Engineer: The target is the phenylpyruvate tautomerase PptA from Ilumatobacter fluminis, of the 4-oxalocrotonate tautomerase family. The site is a mostly helical patch, and the binder is a nanobody.

Target sequence: MPIANCFVRSDIGPIDVDRVVEVWSVVSGVADEEMTVNVVRGEQGGKRYAATASLTLPSLWSGDDVERLATGLSQALADATGAAADSILVITTLIPSGSVVEAGHLVHW

Starting nanobody: EVQLVESGGGLVQAGESLRLSCAASGSTSGITSSGWYRQPPGKQREGVAAIMSDGGTAYAESVKGRFAISKANAKNTVYLQMNSLRPEDTAVYYCKVNRLGKNYWGQGTQVTVSS

Structure prediction before any mutation:
Amino acid sequence: MPIANCFVRSDIGPIDVDRVVEVWSVVSGVADEEMTVNVVRGEQGGKRYAATASLTLPSLWSGDDVERLATGLSQALADATGAAADSILVITTLIPSGSVVEAGHLVHW
Amino acid sequence: EVQLVESGGGLVQAGESLRLSCAASGSTSGITSSGWYRQPPGKQREGVAAIMSDGGTAYAESVKGRFAISKANAKNTVYLQMNSLRPEDTAVYYCKVNRLGKNYWGQGTQVTVSS
């Protein structure tokens, strides 16, 4: 259940979200059917990034998995935007067991 | 709809090479990406390599430098060249294509690497 909420600066061209998922899945080693990528385009002020992403992960992922998922998402966004890697920001949040409702049920791990 | 048939799997010794093929048939226009996934014994399926319609490629870190994905558009076929095989590469390998936002999967081909 890796969830990536991505904000892309509006002057970047349209994002192929299926490509983001494919690249992310391959480089992280995590199956694409477990991933969700949401992309929103809009205005950005202050320090500018081509894309920022909030990566939400269940706390069950190992530290190595978390690293691969976060760095893989950065690579996938750089690929999809055509932007330099230093203009992509990924912030990861780990959530505890019992913080997810899926299909109407509280999820534990 | 798209049908995918993998071939080229088998039993090999560590250090040897194999080449997997994935032939696509049916409605193949509009394929945006093609790739290989694998399922090791007792583990979840994981990504291995992908090739996008513009020729861009991506690889899992564990196979980078040893595996190469390529395609022959005239044959609607995607290849995975697997060199320097290791026992941990043992898995069922699945071809996948994305067409118009939908994933299509092959039936899989077994690769077994003995030490």
């Amino acid at each position: 259940m890796p969830i990536a909420n991505c904000f892309v600066r509006s002057d970047i061209g349209p994002i192929d979200v299926d490509r983001v998922v494919e690249v992310w899945s391959v480089v992280s080693g995590v199956a694409d059917e477990e991933m969700t990528v949401n992309v929103v385009r809009g205005e950005q002020g202050g320090k500018r990034y081509a894309a920022t992403a909030s990566l939400t992960l269940p706390s069950l992922w190992s530290g190595d998995d978390v690293e691969r998922l976060a760095t893989g998402l950065s690579q996938a966004l750089a690929d999809a935007t055509g932007a330099a890697a230093d203009s992509i920001l990924v912030i990861t949040t780990l959530i505890p067991s019992g913080s997810v409702v899926e299909a109407g049920h509280l999820v534990h791990w | 709809e798209v049908q995918l048939v993998e071939s080229g799997g088998g039993l090999v010794q560590a250090g040897e090479s194999l080449r997997l093929s994935c032939a696509a048939s049916g409605s193949t226009s509009g394929i945006t990406s093609s790739g290989w996934y694998r399922q090791p014994p007792g583990k979840q399926r994981e990504g291995v390599a992908a090739i996008m319609s513009d020729g861009g490629t991506a690889y899992a870190e564990s196979v980078k430098g040893r595996f190469a994905i390529s395609k022959a558009n005239a044959k609607n076929t995607v290849y995975l060249q697997m060199n320097s095989l290791r026992p941990e590469d043992t898995a069922v390998y699945y071809c996948k294509v994305n067409r118009l936002g939908k994933n299509y999967w092959g039936q899989g081909t077994q690769v077994t690497v003995s030490s």

How do they meet?

Analyst: Numbering sequentially along each chain, the binder's Asp54 forms a salt bridge with target Arg19, and its Lys96 with target Glu22 and Asp32. Binder Tyr37 hydrogen-bonds to target Glu22 and Ser25, while CDR2 covers target Val23 and Val26. All structures here are computed rather than measured, as is every verdict on whether binding rises, falls or holds.

Engineer: Round one is Asp54Arg, replacing the CDR2 partner of target Arg19. What happens?

Analyst: It is predicted to impair binding severely, and no reliable pose emerges. Swapping an attractive pair for two positive charges probably causes repulsion. The starting design remains the baseline, our best so far.

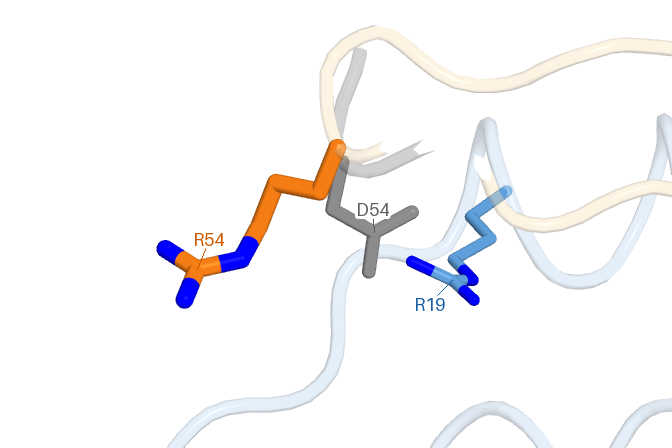
Asp54Arg is overlaid on the earlier pose near target Arg19, with the old side chain gray, the new one orange and the target blue. Only one of the repeated predictions is pictured each time, with dashes for its possible hydrogen bonds; only those that persist from model to model count as bonds in the text.

Engineer: What about Ser33Tyr/Ala50Arg/Lys96His/Asn98Tyr? Ser33 grazes target Glu22, Ala50 rests against it, Lys96 pairs with it and Asp32, and Asn98 brushes target Asp18.

Analyst: Together they are predicted to impair binding greatly, leaving the binder's placement uncertain. Losing the lysine's charge or crowding Glu22 could be responsible, but no single substitution can be blamed.

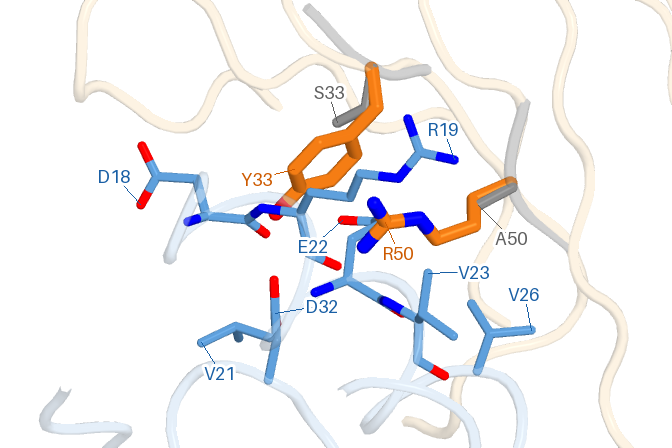
Ala50Arg and Ser33Tyr are overlaid on the earlier pose around target Asp18, Arg19, Glu22 and Val26.

Engineer: And Asn103Arg, where the CDR3 asparagine hydrogen-bonds to target Asp32?

Analyst: This is predicted to improve binding and becomes the baseline. Arginine lies against Asp32 and forms a salt bridge, so the gain plausibly comes from adding charge attraction to a polar contact.

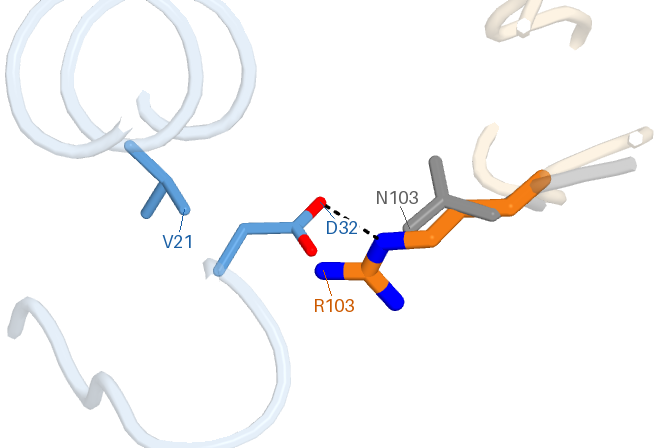
Asn103Arg is shown with target Val21 and Asp32.

Engineer: Next is Ala58Phe/Gly101Arg. Ala58 in CDR2 touches target Val23 and Val26, and Gly101 in CDR3 hardly reaches target Asp18.

Analyst: The pair is predicted to improve binding, and both carry forward. Phe58 sits against target Val23, Val27 and Asp79, and Arg101 forms a salt bridge with Asp18, though binder Ala50 loses its packing against target Glu22. Covering the valines with a ring and pairing another acid may both help, but this round cannot separate them.

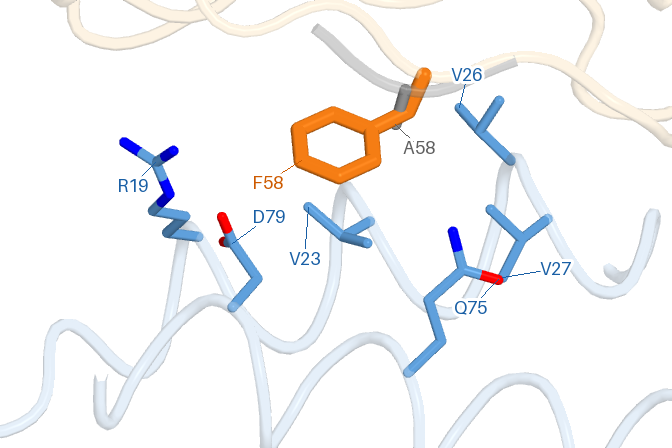
Ala58Phe is shown among target Val23, Val26, Val27 and Asp79.

Engineer: How does Arg101Phe fare, replacing that new partner of target Asp18?

Analyst: It is predicted to impair binding sharply, with no dependable pose. An uncharged ring cannot pair with aspartate, which suggests that arginine supplies more than bulk here.

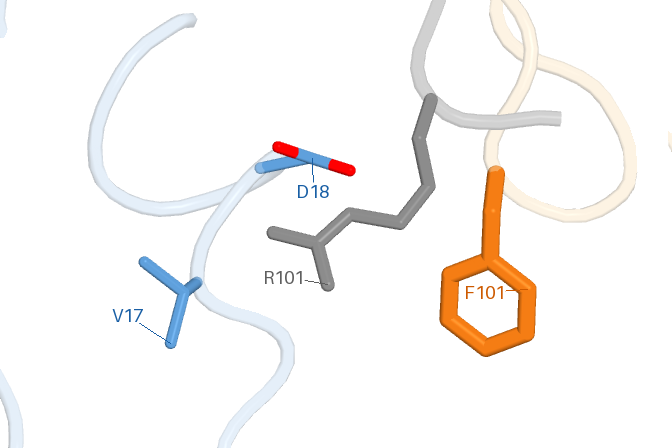
Arg101Phe appears beside target Val17 and Asp18.

Engineer: Arg103Asn restores the original residue in place of the arginine paired with target Asp32. What follows?

Analyst: Predicted binding is essentially unchanged, and the baseline keeps arginine. Asn103 only skims Asp32. Hydrogen bonds from binder Tyr37 to target Ser25 and binder Asn98 to target Glu22 disappear, while binder Ala50 regains Glu22. The salt bridge seems dispensable now, perhaps because Phe58 and Arg101 provide other support.

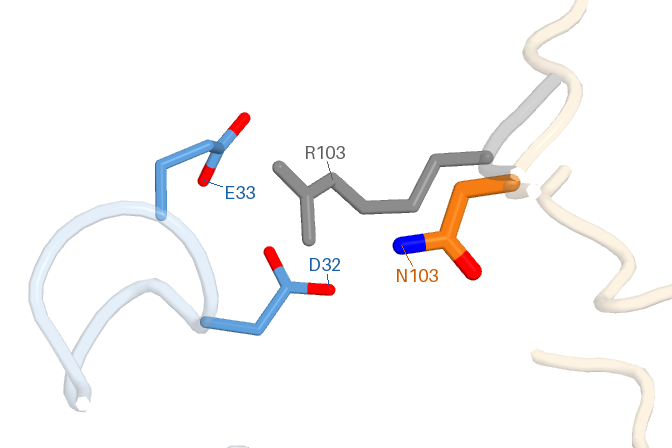
Arg103Asn is shown with target Asp32 and Glu33.

Engineer: Now consider Gly30Asn/Thr32Gly/Ser33Phe/Arg103Asn. In CDR1, Gly30 and Thr32 have no lasting target contact and Ser33 grazes target Glu22. Arg103 still pairs with target Asp32.

Analyst: The combination is predicted to improve binding, so all four enter the baseline. Phe33 lies across target Asp18, Arg19 and Glu22. Asn30 and Gly32 make no stable contact, and Asn103 just brushes Asp32. Elsewhere, binder Tyr37 and Ala50 gain packing against target Asp32 and Glu22 respectively, binder Gln44 hydrogen-bonds to target Glu34, and binder Asn98 loses its bond to Glu22. The ring plausibly helps by covering the carbon portions of charged side chains, though it is not isolated here.

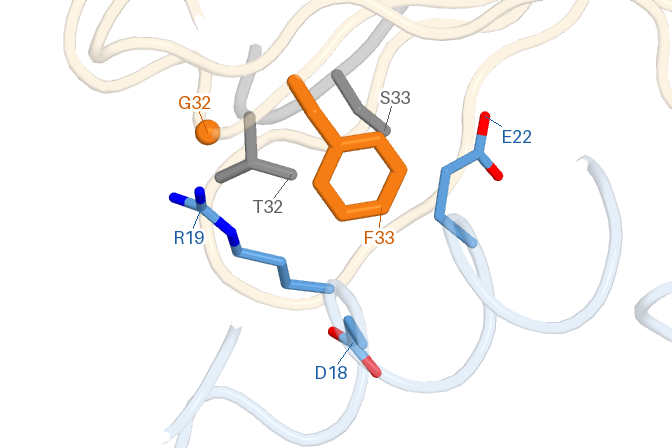
Ser33Phe and Thr32Gly are shown with target Asp18, Arg19 and Glu22.

Engineer: What of Ser34Pro/Phe58Leu? Ser34 in CDR1 lightly touches target Glu22, and Phe58 meets target Val23, Val27 and Asp79.

Analyst: These are predicted to impair binding heavily, and the complex has no convincing arrangement. Proline might distort the backbone, leucine might fit the valines poorly, or both.

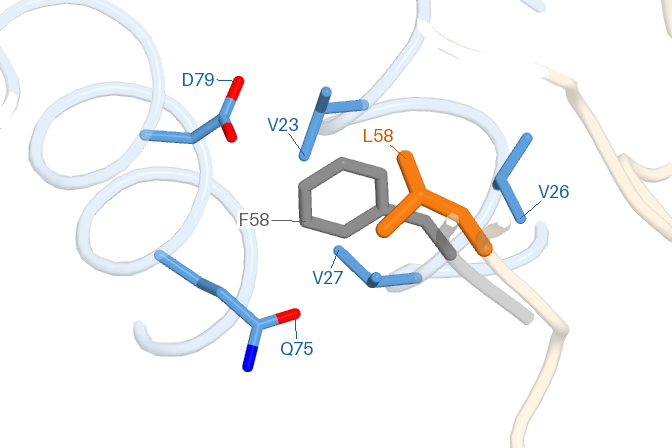
Phe58Leu appears among target Val23, Val26, Val27 and Asp79.

Engineer: And Phe33Ala alone, at the ring spanning target Asp18, Arg19 and Glu22?

Analyst: That is predicted to impair binding. Alanine reaches only Glu22. Binder Ala50, Met52 and Asn98 pick up target Val26, Glu22 and Asp18 respectively, apparently without making up the loss. This single substitution supports a contribution from the ring itself, so Phe33 stays.

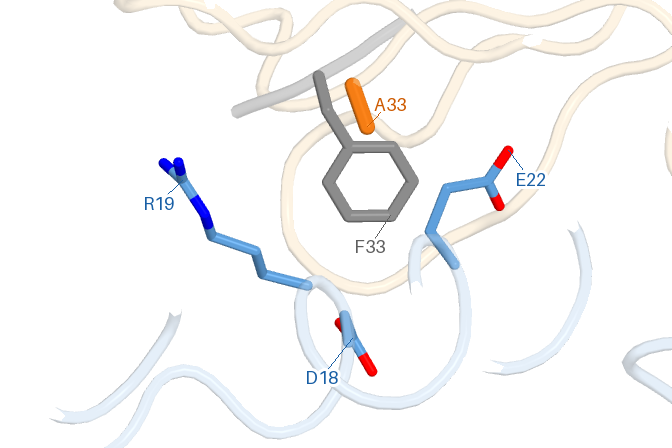
Phe33Ala is shown against target Asp18, Arg19 and Glu22.

Engineer: Ala50Phe changes the CDR2 residue resting on target Glu22. How does it do?

Analyst: It is predicted to impair binding drastically, yielding no trustworthy pose. There is probably too little room for a ring where binder Phe33, Tyr37 and Lys96 already surround Glu22.

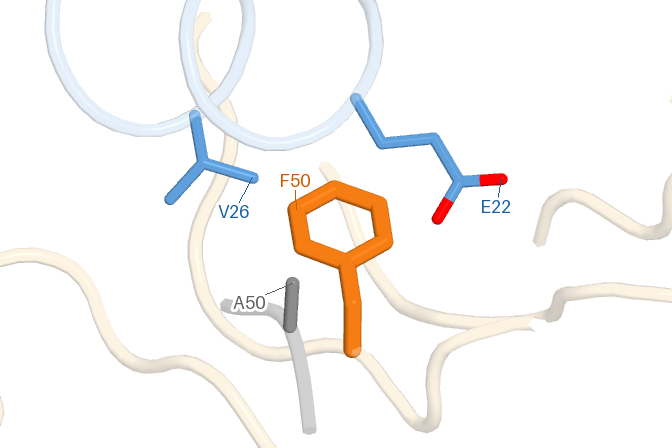
Ala50Phe appears beside target Glu22 and Val26.

Engineer: What about Phe58Met, at the contact with target Val23, Val27 and Asp79?

Analyst: Methionine is predicted to impair binding greatly. It touches the same residues, so the contacts do not explain the drop. Possibly a flexible chain covers this surface less well than a rigid ring.

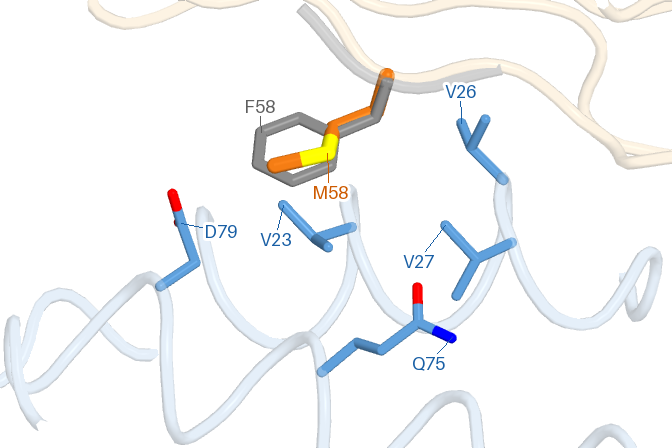
Phe58Met is shown with target Val23, Val27, Gln75 and Asp79.

Engineer: Take Phe33His/Ser34Val/Ala50Gln/Asp54Gly. Phe33 covers target Asp18, Arg19 and Glu22, Ser34 grazes Glu22, Ala50 leans on it, and Asp54 pairs with Arg19.

Analyst: This set is predicted to impair binding severely, and the binder cannot be placed reliably. Removing the aspartate's charge and enlarging position 50 are both plausible causes, but their effects are entangled with the other substitutions.

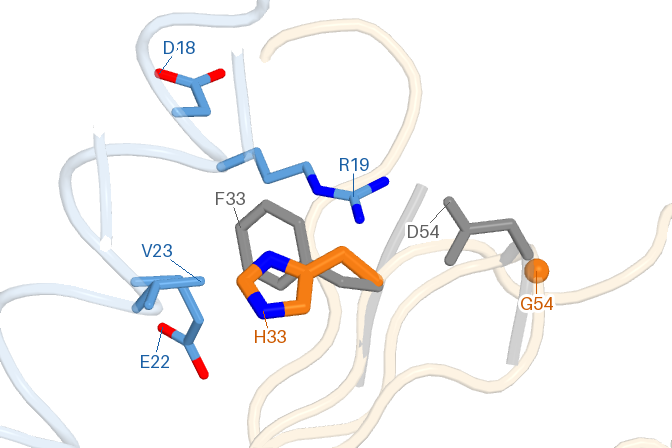
Phe33His and Asp54Gly are overlaid on the earlier pose near target Asp18, Arg19, Glu22 and Val23.

Engineer: How about Met52Phe/Phe58Val? Met52 in CDR2 touches target Arg19 and Val23, while Phe58 covers target Val23, Val27 and Asp79.

Analyst: The pair is predicted to leave binding about level, so the baseline stands. Phe52 keeps methionine's partners and adds target Glu22, while Val58 meets target Val23 and Val26. Binder Asn98 gains packing against target Asp18, and binder Phe33 loses Arg19. A larger residue at 52 may offset a smaller one at 58, though neither substitution is tested alone.

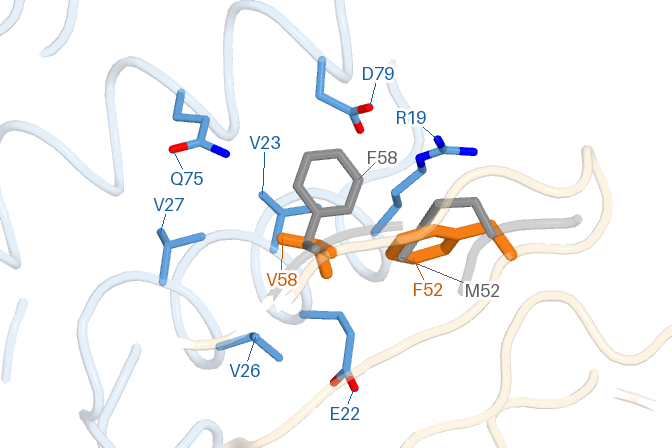
Phe58Val and Met52Phe appear with target Arg19, Glu22, Val23, Val26 and Val27.

Engineer: Then comes Asp54Ser/Asn98Asp. Asp54 pairs with target Arg19, and Asn98 in CDR3 hydrogen-bonds to target Asp18.

Analyst: They are predicted to impair binding sharply, with no well-defined pose. One removes a charge partner for Arg19 and the other puts an acid near target Asp18 and Glu22. Either could account for the result.

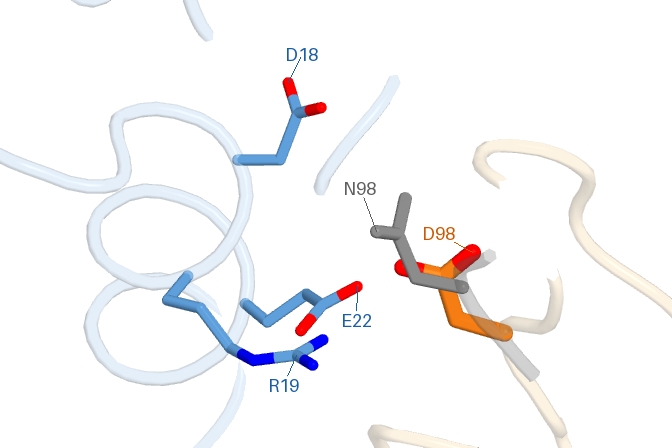
Asn98Asp is shown near target Asp18, Arg19 and Glu22.

Engineer: And Tyr59Phe, at a CDR2 residue that skims target Val26 and Val27?

Analyst: It is predicted to preserve binding, and the baseline keeps tyrosine. Phenylalanine makes the same faint contacts, suggesting that the hydroxyl contributes little.

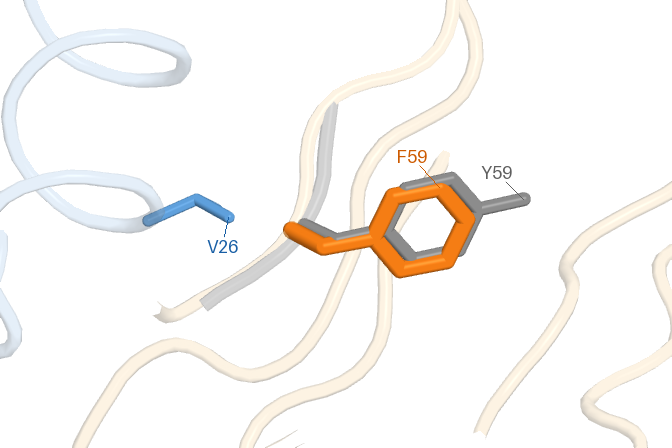
Tyr59Phe appears beside target Val26.

Engineer: What happens with Phe58Gly/Lys96Leu/Asn98Gln/Arg101Lys? Phe58 covers target Val23, Val27 and Asp79, and Lys96 pairs with target Glu22 and Asp32. Asn98 hydrogen-bonds to target Asp18, which also forms a salt bridge with Arg101.

Analyst: The four are predicted to impair binding greatly, and no credible pose results. Losing the ring and the charge at 96 seems the likeliest reason, but the two milder substitutions cannot be judged separately.

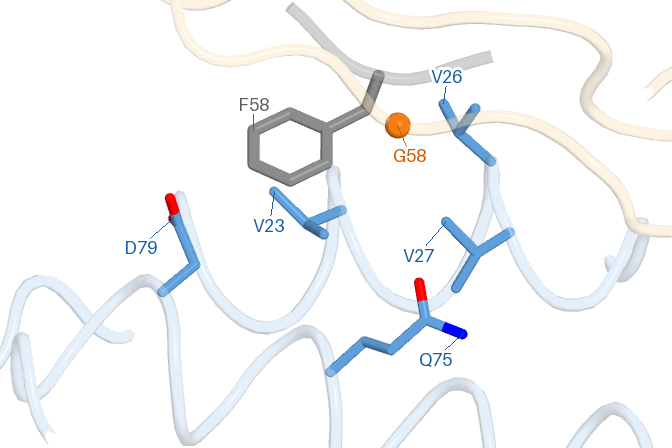
Phe58Gly is shown among target Val23, Val26, Val27 and Asp79.

Engineer: Which design is best overall?

Analyst: The baseline from round seven, carrying Gly30Asn/Thr32Gly/Ser33Phe/Ala58Phe/Gly101Arg, with position 103 back to asparagine. These substitutions are predicted to improve binding greatly over the start, and the interface is modelled with confidence.

Final nanobody: EVQLVESGGGLVQAGESLRLSCAASGSTSNIGFSGWYRQPPGKQREGVAAIMSDGGTFYAESVKGRFAISKANAKNTVYLQMNSLRPEDTAVYYCKVNRLRKNYWGQGTQVTVSS

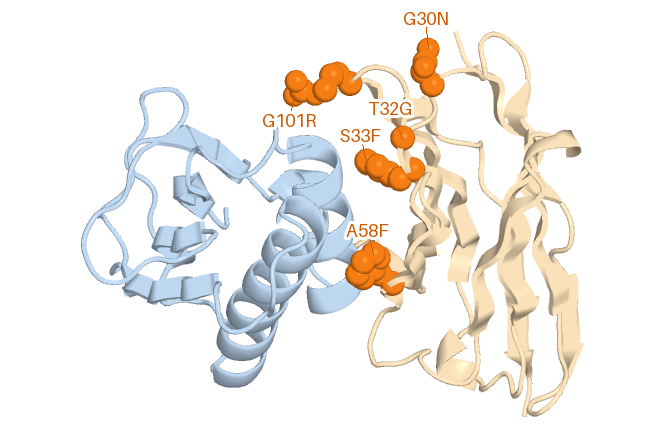
The final complex shows the target in pale blue and the binder in pale orange, with side chains that differ from the start as orange spheres.

Engineer: So what does this target want from a binder?

Analyst: The predictions favor matching its charges: binder Asp54 opposite target Arg19, Arg101 opposite target Asp18, and Lys96 opposite target Glu22 and Asp32, although Lys96 is never changed alone. Neutral binder Asn98 adds a hydrogen bond to Asp18. The framework also takes part, through contacts that no round tests: Tyr37 with target Glu22 and Asp32, Gln44 with target Glu34, and Arg45 with target Glu33.

They also favor phenylalanine at binder position 33, across the charged stretch of helix, and at 58, over the target's valines. Binder Met52 adds nonpolar packing, and valine at 58 is tolerated when phenylalanine accompanies it at 52. Position 50 appears to need a small side chain, whereas 59 accepts tyrosine or phenylalanine, and 103 accepts asparagine or arginine once Phe58 and Arg101 are present. The predictions argue against reversing the charge at 54, trading Arg101 for an uncharged ring, crowding position 50, trimming Phe33 to alanine, or assuming that any hydrophobic residue can stand in for Phe58.